# Fitting a helical minibinder to a Microcystis DUF4351 protein

A lone proline sits in the loop between the two main helices of this binding site, one rich in charged residues and the other lined with leucines. The target is a DUF4351 domain-containing protein from Microcystis, and the binder is a 70-residue minibinder with two helices. All structures and outcomes here are computed predictions, and the real proteins may behave differently.

Target sequence: MLGLGVSSQYSPIRKIVEEEQERAIDELTRLSPNAPLKSASLNLLYNLSRNLEALSKKTQEDREFIMRLAPLYQQDREQAIQEGVQQEALKLVIRLLQRRFGEIPQNLEETIRNLPVERLEDLGLALLDFNTLTDLDNWLHP

Starting binder: NDDEREREKREALRELRELLREIRELRRKALEYYENSGSEEARREAARVFRAASYLYRGTVLGMVEVLLQ

Modelled complex:
């Protein structure tokens, strides 16, 4: 079972992926029945789940091969992917803040630009409840 | 053989990249609804879609890493 069950037993990445999917499900199930984009979102979630499941049905030999390659790829690929995710999160946070509050003071924008991905995504979730730029400042400097 | 393994890896990466494009599009549409909504309820619901798509994006990126590293 080592090769077939390795991702669930030896890789914390799969647990994090499942947690992100559960968070998405939680948001989508709280939508009203006719919410805009609800059907598209649920179809995307379903298609994503099916594609990940299909990809995970690789043969035992293929999984063992990928596991032997893991040290060679892990740091470079993970870092490149995290950098792309950070850029995307930053663009979306800045766009939402500008839409809601107009120009963002340069000092706050620079602070936001230097946040790690995890905090940028948390900010993206929180900012939709902000009422003033003071709320943003307080969130950034608790 | 090695050629088949390489092809399967490329196909897996291509499928995950297509999913990332679809998630980006969902986020973009959610933001458009948020910006154009006339009510707080509609904005709140657009925000839920936006957050869900953001979770899916992050999970898919990490899933790509898991597939490539397993």
């Amino acid at each position: 079972m080592l090769g077939l069950g390795v991702s669930s037993q030896y890789s914390p990445i799969r647990k994090i992926v499942e947690e992100e999917q559960e968070r998405a499900i939680d948001e989508l199930t709280r939508l009203s029945p006719n919410a805009p984009l609800k059907s598209a979102s649920l179809n995307l979630l379903y298609n994503l789940s099916r594609n990940l499941e299909a990809l995970s049905k690789k043969t035992q030999e293929d999984r063992e091969f990928i596991m032997r390659l893991a040290p060679l790829y892990q740091q470079d690929r993970e870092q490149a992917i995290q950098e792309g995710v950070q850029q995307e999160a930053l663009k979306l946070v800045i766009r939402l803040l500008q839409r809601r509050f107009g120009e963002i003071p340069q000092n706050l924008e620079e602070t936001i630009r230097n946040l790690p991905v995890e905090r940028l995504e948390d900010l993206g979730l929180a900012l939709l409840d902000f009422n003033t730029l003071t709320d943003l400042d307080n969130w950034l400097h608790p | 053989n090695d050629d088949e393994r390489e092809r399967e890896k490329r196909e897996a990466l291509r499928e995950l990249r297509e999913l990332l494009r679809e998630i980006r599009e969902l986020r973009r549409k959610a933001l458009e609804y948020y910006e154009n909504s006339g009510s707080e309820e509609a904005r709140r619901e657009a925000a839920r879609v936006f957050r869900a798509a953001s979770y899916l994006y992050r999970g898919t990126v990490l899933g790509m890493v898991e597939v490539l590293l397993q």

Mutations are always in the binder. Each mutant is built on, and compared with, the baseline, meaning the best design so far.

## 1. Y57K

Binder Y57, on helix 2, has no lasting contact with the target. With lysine there, the mutant comes out level in the prediction. The lysine finds no steady partner either, which probably explains the indifference, and the starting design remains the baseline.

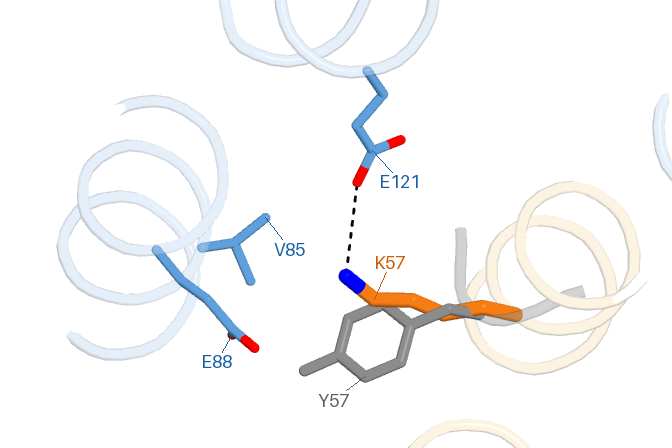
Y57K near target V85, E88 and E121, with the old side chain gray, the new one orange and target residues blue. Throughout, dashed lines are the polar contacts of just the one model drawn; the text follows the consensus of the predictions, so the two can differ.

## 2. L19N

On helix 1, binder L19 rests against target L48 and N51. Asparagine comes out ahead in the prediction, and L19N joins the baseline.

The new residue lies against target L44 and L48 and forms a hydrogen bond with N51. Elsewhere, binder L16 gains target L52, while binder L26 loses target L44. The likely benefit is that an amide, similar in size to leucine, can satisfy a polar group among the target's leucines.

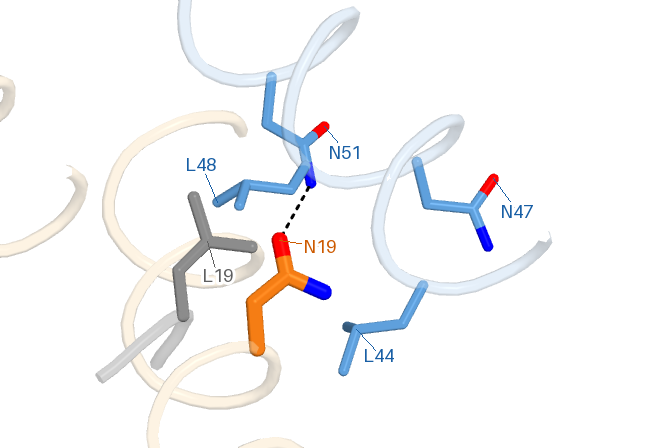
L19N with target L44, N47, L48 and N51.

## 3. A30Y and E45Q

Binder A30 grazes target L37, while binder E45 touches target L31 and hydrogen-bonds to the backbone and side chain of S32. This mutant comes out far behind in the prediction and is dropped. It cannot be placed reliably on the target. Tyrosine may crowd the loop, or glutamine may accept hydrogen bonds less well than glutamate, but the effects cannot be separated.

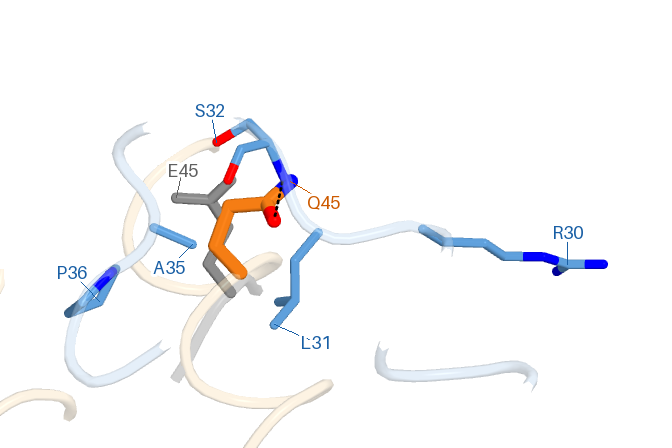
E45Q with target R30, L31, S32, A35 and P36.

## 4. E15R and Q70M

Binder E15 touches target N51, and the terminal Q70 touches target I66. The prediction puts the pair ahead, so both mutations are kept. Arginine stays against target N51, while methionine meets target K58 as well as I66. Either long side chain might improve packing, and neither can be credited alone.

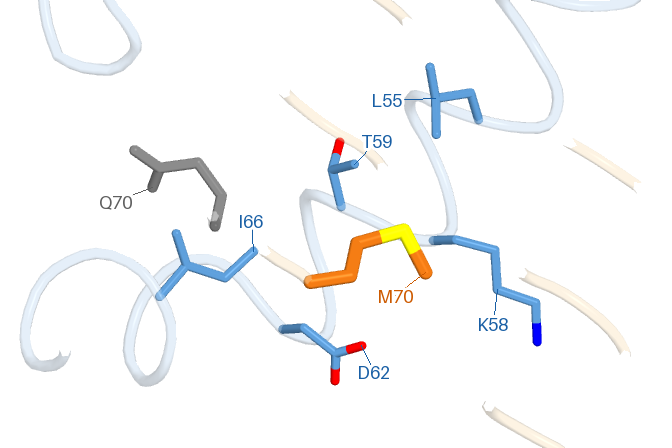
Q70M near target K58 and I66, with the old binder overlaid on the new pose.

## 5. N19W

In the baseline, binder N19 touches target L48 and hydrogen-bonds to N51. Tryptophan falls far behind in the prediction, so asparagine stays.

The ring touches the same target residues, but the hydrogen bond is gone and the binder moves. Its T60 leaves target L48, and its V67 leaves target L55. Taken with the leucine result, this suggests a position suited to a compact polar side chain.

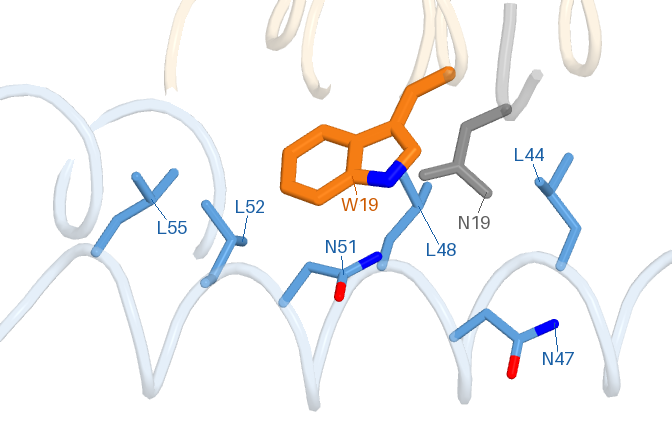
N19W among target L44, N47, L48, N51, L52 and L55.

## 6. A30I and L69I

Binder A30 is just within reach of target L37, and binder L69 lies against target Q74. The double mutant comes out behind in the prediction and is set aside. I30 presses on target P36 and L37, while I69 only brushes target I13. The binder shifts, and its K29 and V49 lose target L37. Crowding at the loop is plausible, although L69I may contribute.

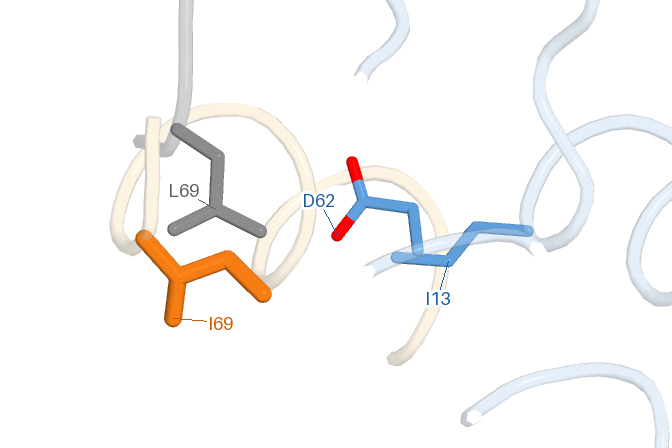
L69I with target I13 and D62, the old binder superimposed on the new pose.

## 7. Y55N and V61L

Binder Y55 spreads across target E20, R23, A24 and E27, and binder V61 touches target V85. In the prediction this mutant lands behind, and neither mutation is kept. N55 hydrogen-bonds to target E20 but no longer reaches E27, L61 meets target L92, and the binder settles differently. A new hydrogen bond may not repay the loss of a broad ring, though V61L could also be responsible.

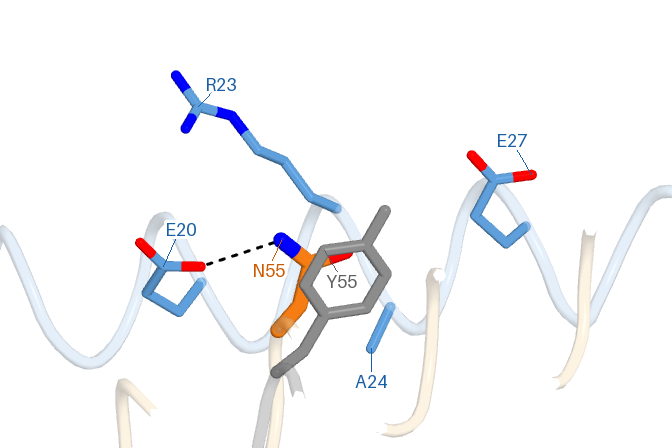
Y55N with target E20, R23, A24 and E27.

## 8. F50L and E66D

Binder F50 has no steady partner, whereas binder E66 touches target I13 and forms salt bridges with R14 and R63. The predicted result is about even, leaving the baseline unchanged. L50 reaches target L128. D66 keeps the bridge to target R14, loses that to R63 and hydrogen-bonds to S11, so gains and losses may cancel.

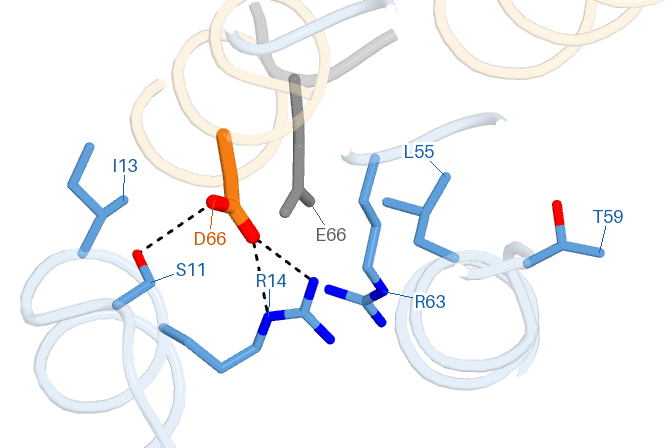
E66D with target residues including S11, I13, R14 and R63.

## 9. Y33I

Binder Y33 covers target P36, the loop proline, and L37. Isoleucine comes out level in the prediction and is not adopted. It touches only target L37, suggesting that a ring over the proline is dispensable.

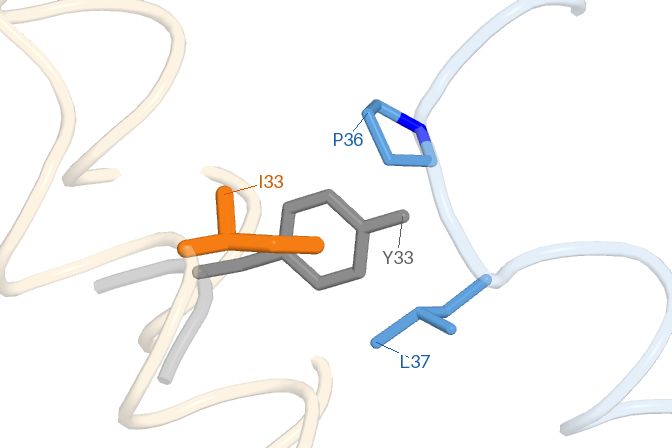
Y33I beside target P36 and L37.

## 10. Y33E and Y55F

Binder Y33 lies on target P36 and L37, and binder Y55 on target E20, R23, A24 and E27. Replacing both makes little difference in the prediction, so the tyrosines remain. E33 retains target P36, and F55 retains all its partners except target E20. The hydroxyl at position 55 appears unnecessary when the ring is present.

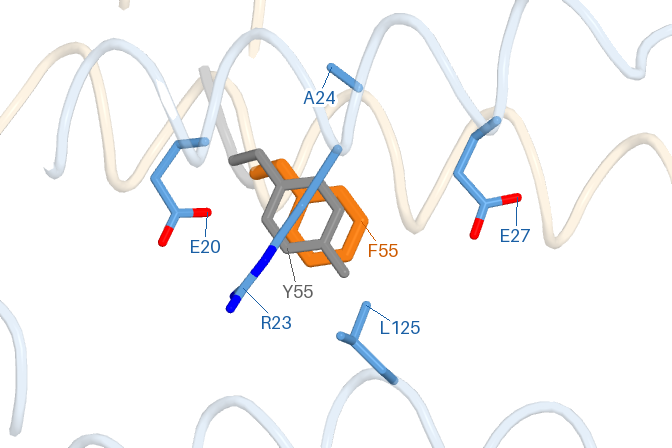
Y55F with target E20, R23, A24, E27 and L125.

## 11. L56R and L62H

Binder L56 nestles among target Q21, A24 and L48, while binder L62 touches target I16. The mutant comes out far behind in the prediction and is discarded. No dependable arrangement of the complex emerges. Burying a charge between the target's helices is a likely cost, but histidine also puts a polar ring where a hydrophobic contact was.

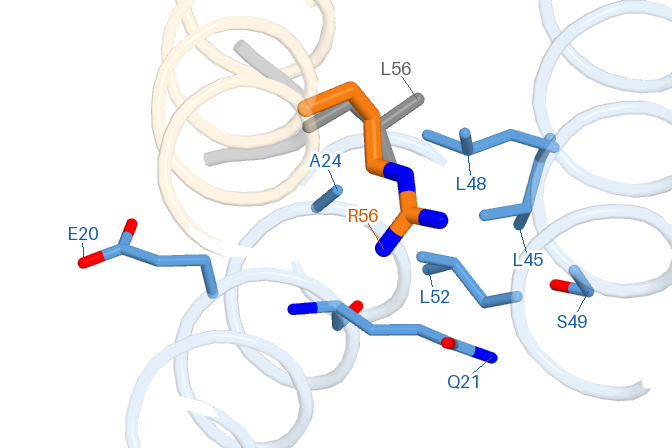
L56R among target residues including Q21, A24, L45 and L48.

## 12. I23F and G59A

Binder I23 touches target L44, and binder G59 only skims target V17 and E20. Together the mutations come out ahead in the prediction and enter the baseline.

F23 spans target L44 and L48, and A59 sits against target V17, although binder E45 loses target A35 and binder E66 loses target I13. Both new side chains may fill spare hydrophobic space, and alanine also favors a helix more than glycine does. Their separate shares are unknown.

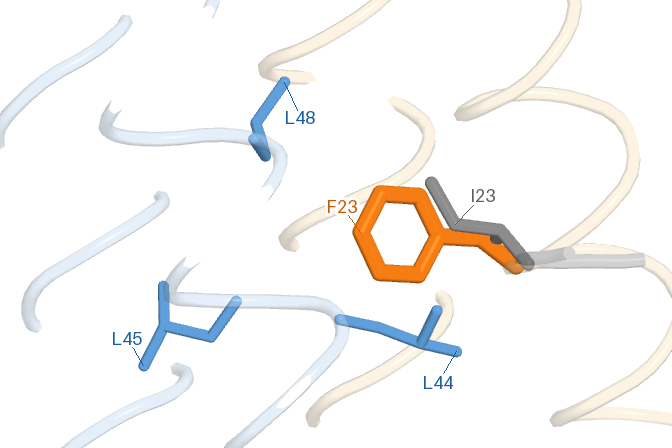
I23F with target L44, L45 and L48.

## 13. E22Q and E45D

Binder E22 leans on target L44, while binder E45 touches target L31 and hydrogen-bonds to S32. The prediction is roughly a tie, and the baseline stands. Q22 still meets target L44, and D45 keeps the hydrogen bonds to target S32 while adding A35. Preserved contacts probably explain the tolerance. New hydrogen bonds from binder N19 to target N47 and binder E41 to target S32 bring no evident advantage.

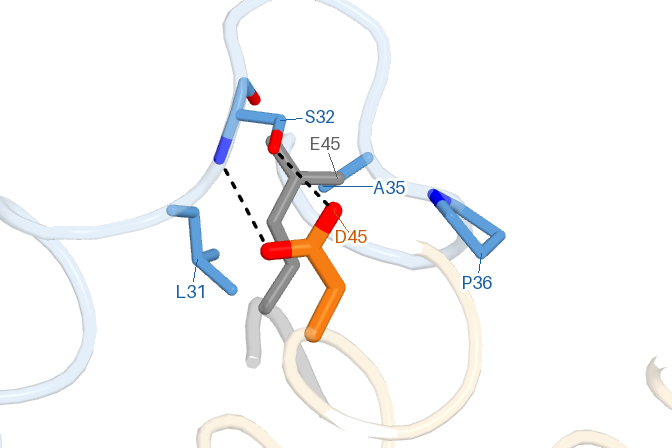
E45D with target L31, S32, A35 and P36.

## 14. L68V

Binder L68 makes no persistent target contact. Valine comes out neither ahead nor behind in the prediction, and leucine is retained. The smaller residue also lacks a partner, so the interface presumably feels little change.

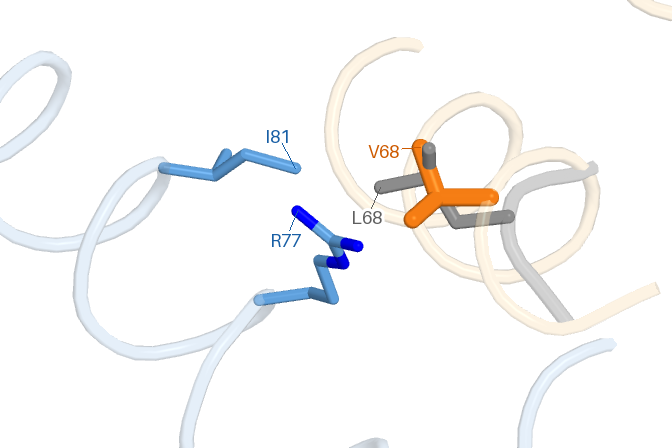
L68V with target R77 and I81.

## 15. L69A

In the current baseline, binder L69 lightly brushes target Y10 and I13. Trimming it to alanine leaves the prediction level, and the mutation is not carried forward. Alanine has no steady target contact, implying that those glancing touches add little.

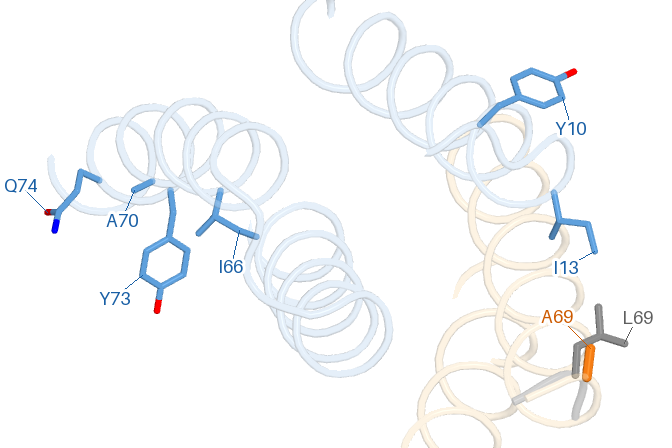
L69A with target residues including Y10, I13 and Q74.

## 16. L16W and R24Y

Binder L16 sits at the fringe of target L48, N51 and L52, while binder R24 has no regular partner. The prediction places this mutant far behind, and the baseline holds.

W16 now lies firmly against those target residues, and Y24 remains unengaged. Some contacts appear elsewhere, but binder R15 loses target N51, and binder L56 and T60 lose target L48. Tryptophan may wedge the surfaces apart, though an effect of R24Y cannot be excluded.

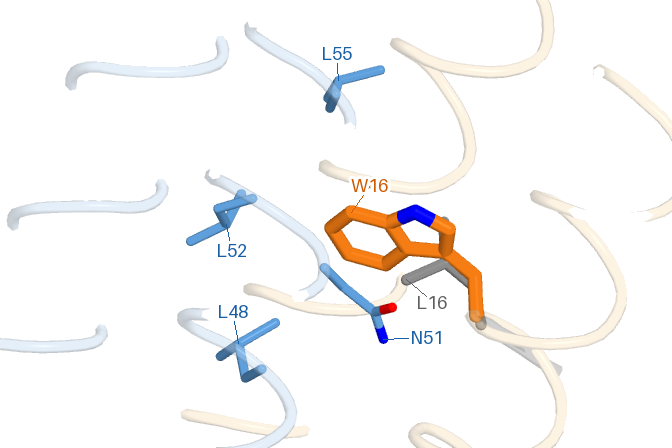
L16W with target L48, N51, L52 and L55, the old binder overlaid on the new pose.

## 17. A30L

Binder A30, in faint contact with target L37, is now mutated alone. Leucine comes out far behind in the prediction, so alanine stays. L30 meets target L37, but the binder is displaced: its K29 loses target L37, its N19 loses target L48 and its L56 loses target Q21. There seems to be little room here, which also fits the mutants containing A30Y and A30I.

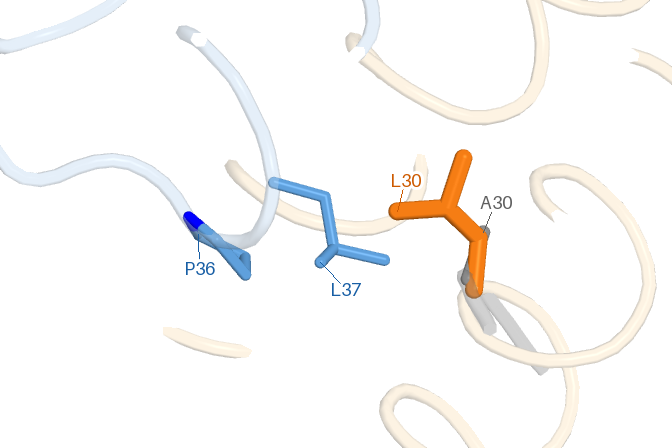
A30L beside target P36 and L37.

## 18. E41Q

Binder E41 has no stable contact with the target. The glutamine mutant finishes level in the prediction and is not kept. It likewise engages nothing, so this charge probably matters little.

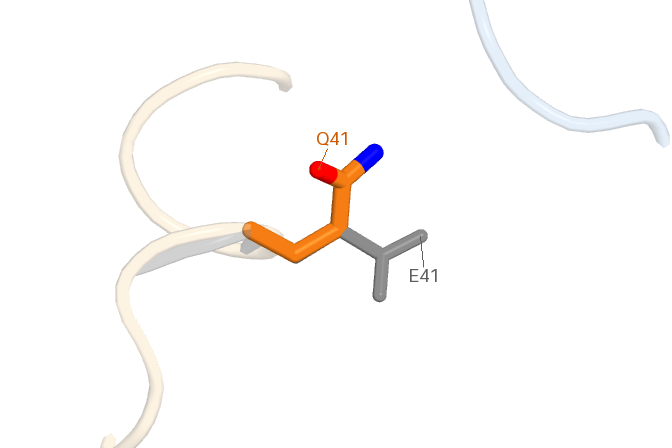
E41Q, with the old binder overlaid on the new pose and no target residue near enough to draw.

## What the target wants from a binder

The best design is mutant 12, which carries E15R, L19N, I23F, G59A and Q70M. It comes out far ahead of the start in the prediction, and its interface is modelled with confidence.

Final binder: NDDEREREKREALRRLRENLREFRELRRKALEYYENSGSEEARREAARVFRAASYLYRATVLGMVEVLLM

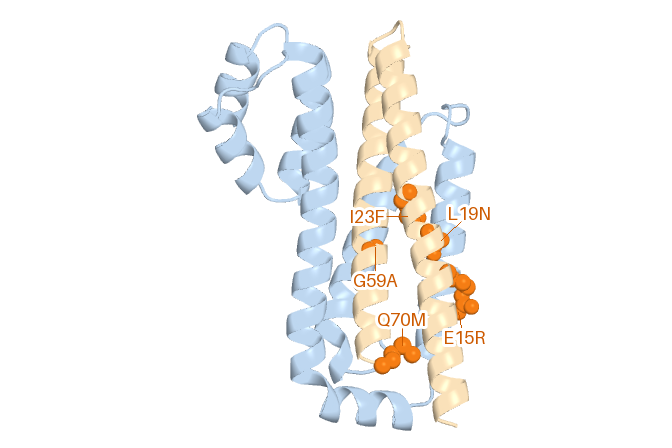
The final complex, with the target pale blue, the binder pale orange and side chains that differ from the start as orange spheres.

The predictions favor a hydrophobic center. Binder F23, L26, L56 and T60 cover the target's L44, L45 and L48 patch, while binder V49, A52, A59 and L62 follow the target from L31 back to I16. Phenylalanine at 23 and alanine at 59 are supported only as a pair, as are arginine at 15 and methionine at 70. An aromatic ring seems to suit binder position 55.

Around this center, the predictions favor matched polar groups, most clearly asparagine at binder position 19 facing target N51. The modelled interface also pairs acids of either length at binder 45 and 66 with target S32 and R14, respectively. Binder R48 and R51 bridge to target E27, and binder R58 to target E20, although no mutant tests these arginines.

The predictions disfavor bulk at binder positions 19 and 30, and alanine is the preferred residue tried at 30. Paired mutations also caution against tryptophan at 16 and charged or polar replacements for the leucines at 56 and 62. Binder positions 33, 41, 57, 68 and 69 each tolerate a substitution, with no predicted gain.